Target, a CoA-binding domain-containing protein from unclassified Elusimicrobiota: MEDIIKEFLNQKNIAIAGSFKSKEKVAYEILLKLKNKGYNVFPVNPNLKDVEGLKCYSTVKDIPLKIDAIDIVTPPVVTEKIVEDCKNKGVKYVWMQPGAESEKAIKFCNDNNIKVIHNSCLLVQNI

Starting design, a 67-residue minibinder: QSAEERLRDLFRELAEQARKELPPETAELAIRRMGSYLESELAKPNFDEKIIEKVLRSQLENYQGYY

Folding the sequences together gives this model.
Amino acid sequence: MEDIIKEFLNQKNIAIAGSFKSKEKVAYEILLKLKNKGYNVFPVNPNLKDVEGLKCYSTVKDIPLKIDAIDIVTPPVVTEKIVEDCKNKGVKYVWMQPGAESEKAIKFCNDNNIKVIHNSCLLVQNI
Amino acid sequence: QSAEERLRDLFRELAEQARKELPPETAELAIRRMGSYLESELAKPNFDEKIIEKVLRSQLENYQGYY
Repeated sequence: MEDIIKEFLNQKNIAIAGSFKSKEKVAYEILLKLKNKGYNVFPVNPNLKDVEGLKCYSTVKDIPLKIDAIDIVTPPVVTEKIVEDCKNKGVKYVWMQPGAESEKAIKFCNDNNIKVIHNSCLLVQNI
Repeated sequence: QSAEERLRDLFRELAEQARKELPPETAELAIRRMGSYLESELAKPNFDEKIIEKVLRSQLENYQGYY
């Protein structure tokens, strides 16, 4: 798991799917943490047009460039749909935050050679 | 009251909320996942109380279907 976390955090372009309704949301804090550390961040939520002056994409597939890594902070059934989009987009690393994991989604990632991080929160990482 | 005691109190509150608001199987899963996360973080010498609180609340919100 630690090696996969390091590989994830070595990616330059990172998508973040979740709620951005307030700065107290975990997805919002992850967005800000990564943005402030120089990552190119791509917020994903079907109900928003922008956040922090960045375009917000309805799905990861709508991002117009290669995305190797996504951080997911959604209800588990939403996570299950997102990982299908991740396969089609060619995403290699999926980080399911605590509360977003689904055994079905984890199995899907494993079956499609997508590396998965779960049981860990990005906010506690030293980056 | 210590940071650990505050966080365990919060976990108990969120667990009670899960039992009241979620189907029994979902509530059991949510409580186990929140408890496992909390114990993992409390084992660290320099845990961050504010981050742990946010994550525990986020876990319950996700099991409730909010995003």

The site combines nonpolar target residues (V26, P75, P98, C121, L123, V124) with charged ones (K25, E29, E101, E103). The binder meets it with its second helix, its third helix and a short C-terminal loop. All structures and effects here come from comparing computed models, and none has been measured. Each design changes a binder residue in the best design so far, the incumbent.

The first design is R33->D, in the second helix, where the arginine lies against target E101 and forms a salt bridge with E103. Predicted affinity decreases sharply. The aspartate makes no lasting contact, and binder N62 loses touch with target T74. An attraction has gone, and the new negative charge is probably repelled by the glutamates.

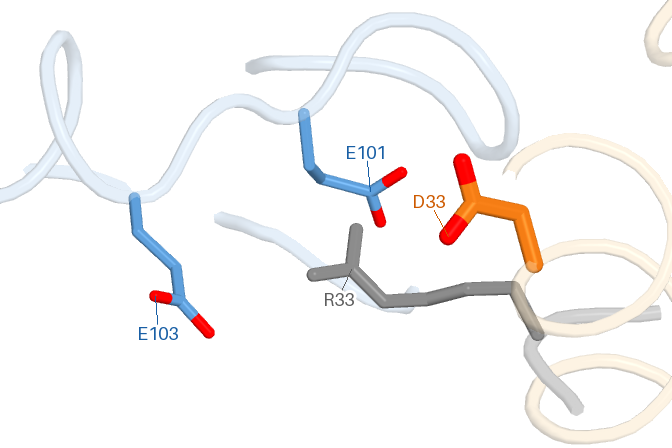
R33->D beside target E101 and E103, with the old side chain in gray, the new one in orange and target residues in blue. In every panel, a dashed line is a polar contact in that particular model; the text goes by what most predictions agree on, which may be fewer bonds.

G65->V alters a glycine in the C-terminal loop that only grazes target P75. This design is predicted to bind much more weakly. The valine does rest on P75, but binder N62 comes away from target T74. Glycine permits backbone angles that valine resists, so the loop may need that freedom more than an extra contact.

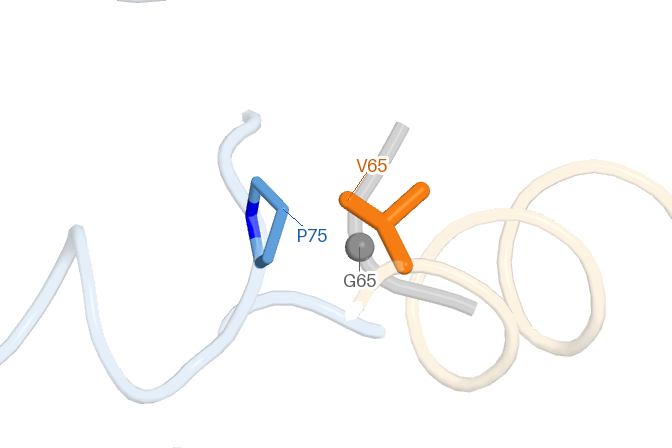
G65->V next to target P75.

Y67->H replaces the binder's last residue, which lies across target G18, N45, P46, P75 and V78. The substitution is computed to be unfavorable. Histidine merely brushes target S19, and a new hydrogen bond from binder N62 to the target T74 backbone does not compensate. The smaller ring seems unable to cover the same surface.

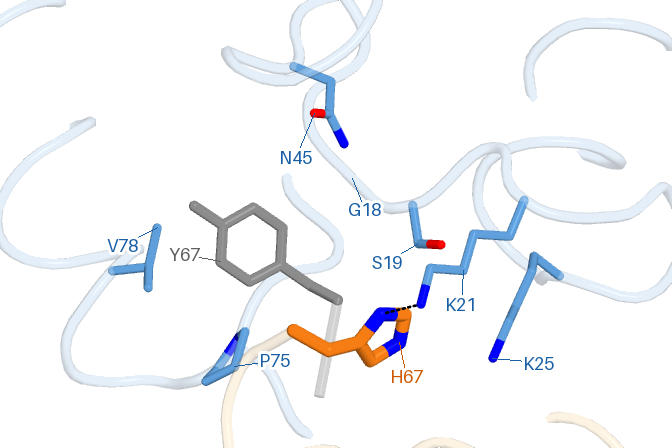
Y67->H among target G18, S19, N45, P75 and V78.

Y67->D puts an acid in place of the same tyrosine, and is expected to reduce affinity. Aspartate has no stable partner on the target, while binder Y63 loses its contact with target G99. A short, charged side chain is probably a poor match for this largely nonpolar patch.

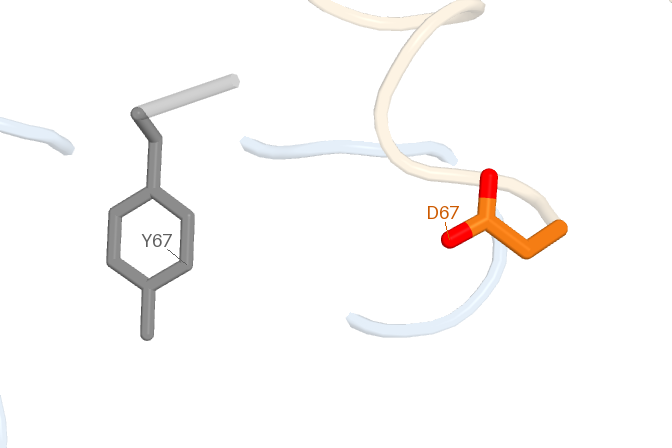
Y67->D, with the old binder superimposed on the new pose and no target residue near enough to draw.

R33->A trims away the side chain that reaches target E101 and E103. It is predicted to destabilize the complex, though less than aspartate does. Alanine holds neither glutamate, although binder N62 gains a hydrogen bond to the target T74 backbone. Together, the two variants suggest that losing arginine is costly and reversing its charge adds a further penalty.

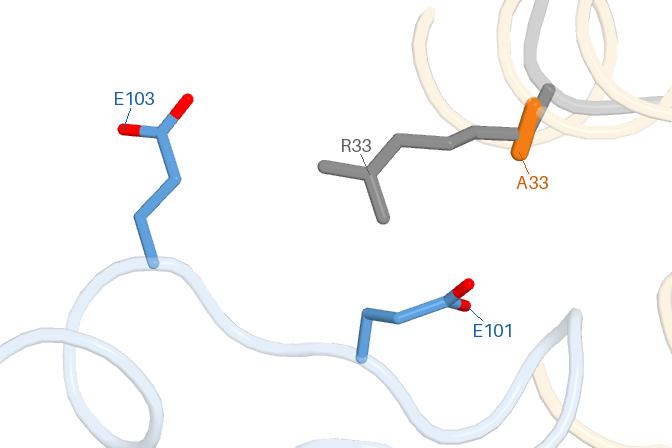
R33->A near target E101 and E103.

N62->T changes a third-helix residue that sits against target T74, P75 and G99. Predicted affinity is essentially unchanged. Threonine keeps T74, gives up P75 and hydrogen bonds to the G99 backbone, apparently an even trade between small polar residues.

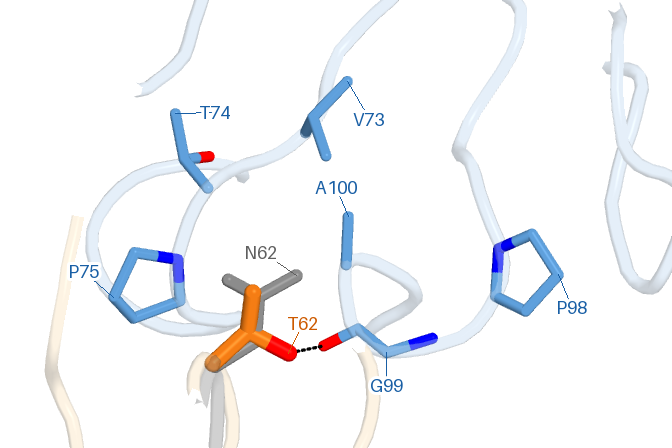
N62->T with target T74, P75 and G99.

Y37->F removes the hydroxyl from a second-helix ring that rests on target P98. The resulting binder is predicted to bind more tightly. Phenylalanine touches both P98 and C121, its backbone hydrogen bonds to target N119, and binder E41 now meets target V124. Without a hydroxyl to accommodate, the ring can probably settle better on this nonpolar surface. This design becomes the incumbent.

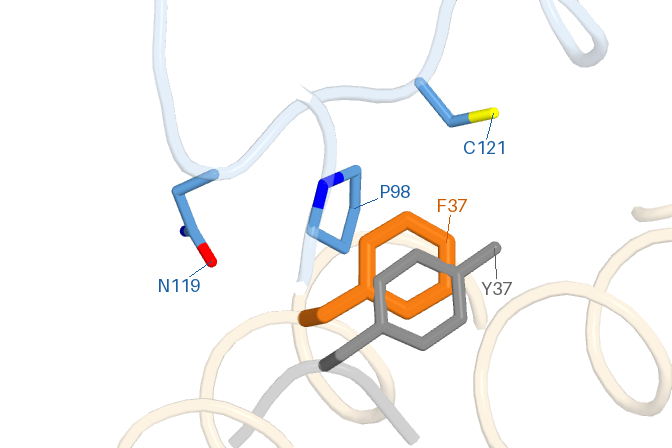
Y37->F beside target P98, N119 and C121.

N62->L comes next, at an asparagine that in the new incumbent touches target T74 and G99. Predicted affinity increases. Leucine spans V73, T74, P75 and G99, while binder Y63 gains contact with target E101 and binder Y67 with target S19. A nonpolar side chain of this shape likely fills the space better than asparagine or threonine. The incumbent now carries Y37->F+N62->L.

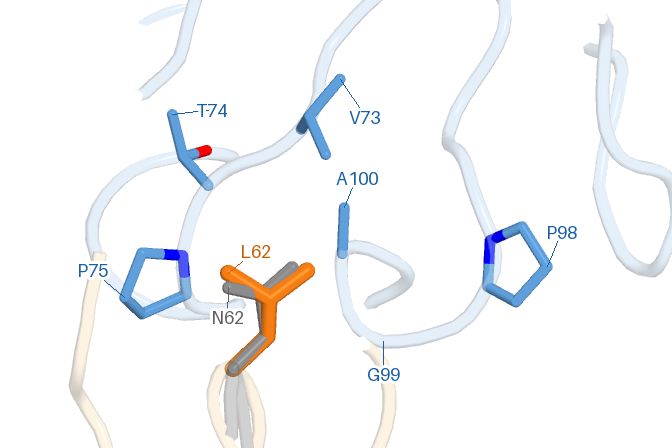
N62->L among target V73, T74, P75 and G99.

Y67->W enlarges the terminal ring, which now lies on target G18, S19, T74 and P75. The computed effect is neutral. Tryptophan keeps those contacts, adds V78 and hydrogen bonds through its backbone to target K21. Tyrosine may already cover as much of this surface as is useful, and it stays.

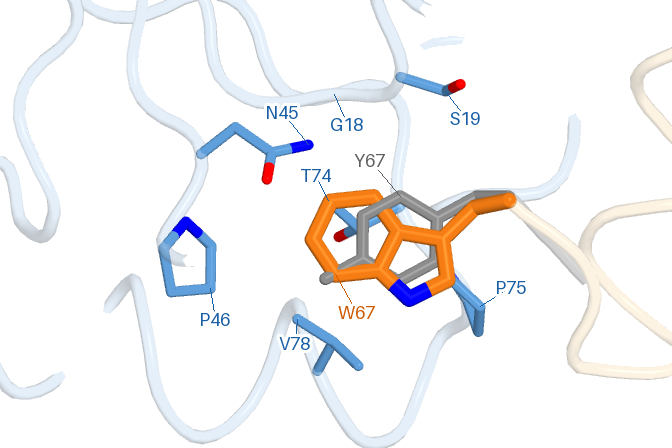
Y67->W with target G18, S19, T74, P75 and V78.

F37->V exchanges the ring on target P98 and C121 for a small, branched side chain. This is computed to be strongly unfavorable. No reliable bound arrangement emerges, so the new contacts cannot be described. Since tyrosine and phenylalanine both give a complex, the position plausibly needs the reach of a ring, and nonpolar character alone is insufficient.

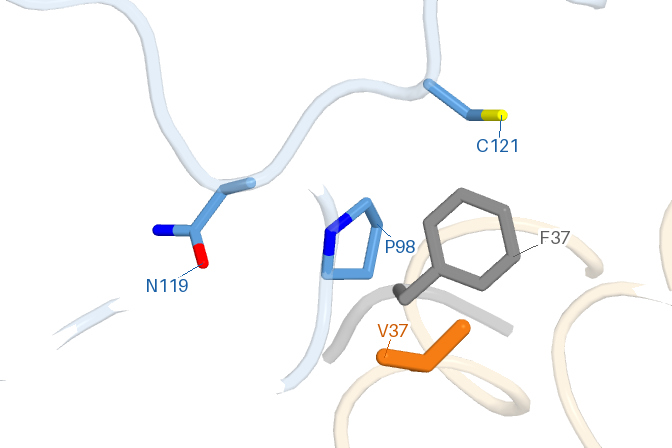
F37->V near target P98, N119 and C121.

Y67->R offers a long, positive side chain where tyrosine covers target G18, S19, T74 and P75. The design is predicted to bind about as tightly as the incumbent. Arginine retains only P75, and the backbone bond from binder F37 to target N119, absent in the incumbent, reappears. A ring is thus not essential here. Length may be what tyrosine, tryptophan and arginine share, although histidine and aspartate were tested in the starting design, which limits the comparison.

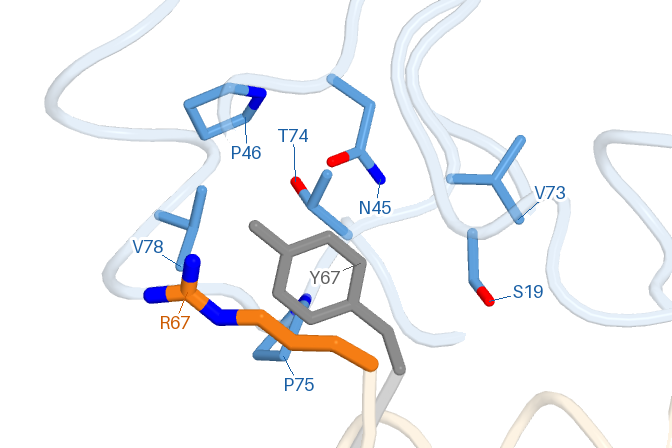
Y67->R near target S19, T74 and P75.

S58->Q lengthens a third-helix serine that touches target V26. No real change in affinity is expected. Glutamine keeps that contact and hydrogen bonds to the V26 backbone, and binder F37 again bonds to target N119. The added bonds may do little more than replace bonds to water.

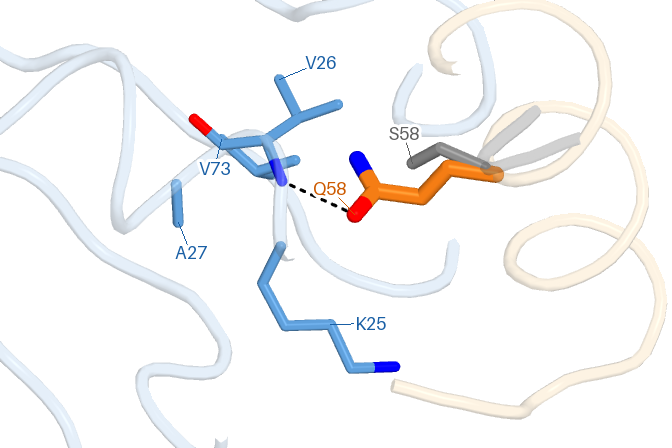
S58->Q beside target K25 and V26.

K54->P replaces a third-helix lysine that lies on target V26 and E29, forms a salt bridge with E29 and hydrogen bonds to the E24 backbone. Predicted affinity holds about level. Proline only skims V26 and tends to disrupt helices, so the contacts do not explain this tolerance. The lysine may contribute less than its interactions suggest.

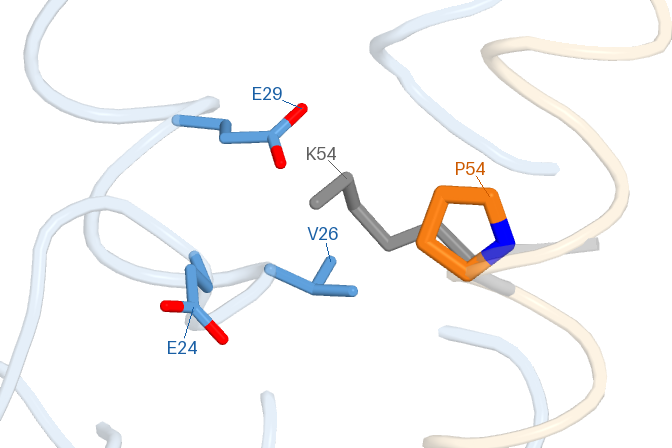
K54->P with target E24, V26 and E29.

S58->M tries a flexible, nonpolar side chain at the serine touching target V26. The complex is predicted to be about as stable as before. Methionine reaches both V26 and V73, but binder K54 loses its bond to target E24, and binder E61 its salt bridge with target K25. Gains and losses may cancel, or the position may simply be permissive, as glutamine also suggests.

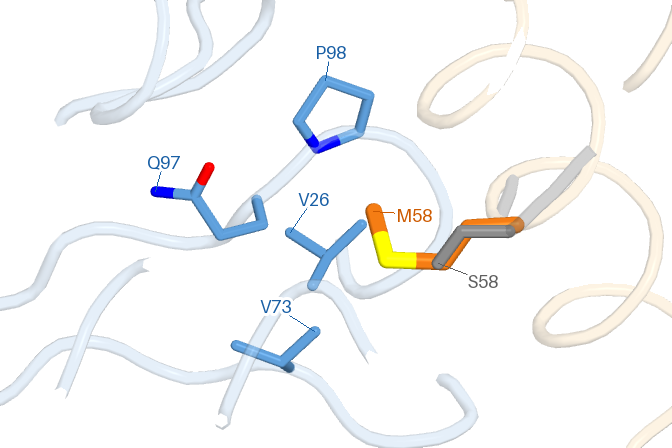
S58->M near target V26 and V73.

L62->I swaps the leucine on target V73, T74, P75 and G99 for its isomer. The substitution is expected to reduce affinity. Isoleucine keeps only P75 and G99, binder S58 leaves target V26, and binder Y63 leaves target E101. New contacts from binder F37 to target N119 and S120, and from binder I51 to target V124, do not make up the difference. Branching close to the backbone, which threonine shares, probably fits this space less well than leucine's shape.

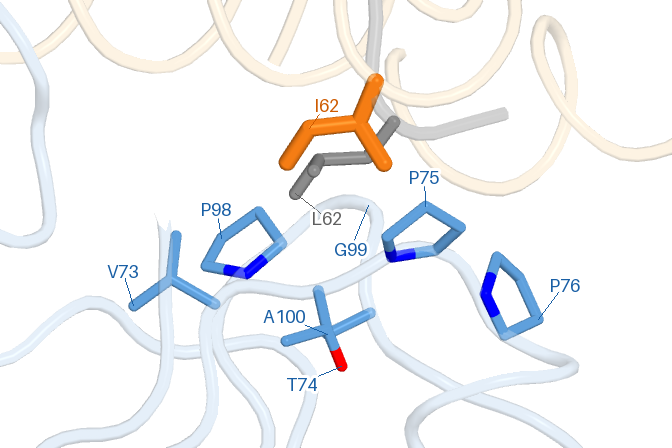
L62->I among target V73, T74, P75 and G99.

Y66->W changes a loop residue that has only glancing contact with target P75. It is computed to make little difference. Tryptophan stays just as peripheral, while binder F37 regains its bond to target N119 and binder Y67 loses target S19. The extra bulk presumably has little to press against.

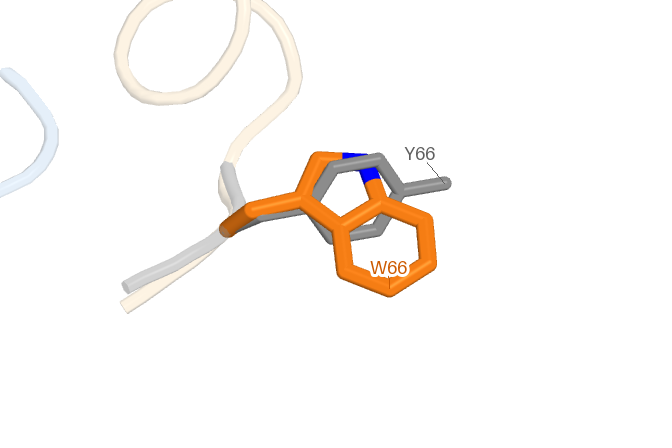
Y66->W, with no target residue near enough to draw.

K54->N shortens and neutralizes the lysine that engages target E24, V26 and E29. Predicted affinity barely moves. Asparagine keeps just a hydrogen bond to E29. As with proline, the salt bridge appears dispensable, perhaps because water competes for both charges.

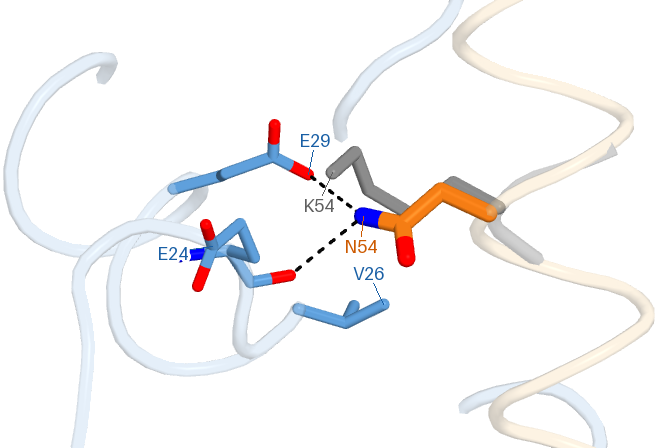
K54->N with target E24, V26 and E29.

The best design overall is Y37->F+N62->L, which is predicted to bind much more tightly than the start and has a confidently modelled interface: QSAEERLRDLFRELAEQARKELPPETAELAIRRMGSFLESELAKPNFDEKIIEKVLRSQLELYQGYY

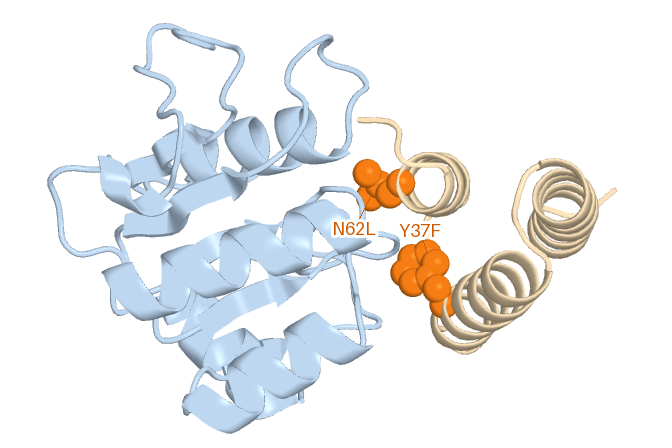
The whole final complex, with the target in pale blue, the binder in pale orange and the substituted side chains F37 and L62 as orange spheres.

For this target, the predictions favor a closely fitted nonpolar interface supported by a well-placed positive charge. They prefer phenylalanine at binder position 37, against target P98 and C121, leucine at 62, against target V73, T74, P75 and G99, and arginine at 33, facing target E101 and E103. In the binder's terminal loop they favor keeping glycine at 65 and a long side chain at 67, whether tyrosine, tryptophan or arginine. Binder positions 54, 58 and 66 accept the changes tried without a predicted gain. Binder E41, I51, V55, Q59, E61 and Y63 also touch the target, but their importance is untested. The models argue against alanine and especially aspartate at 33, valine at 37 or 65, isoleucine in place of leucine at 62, and histidine or aspartate at 67.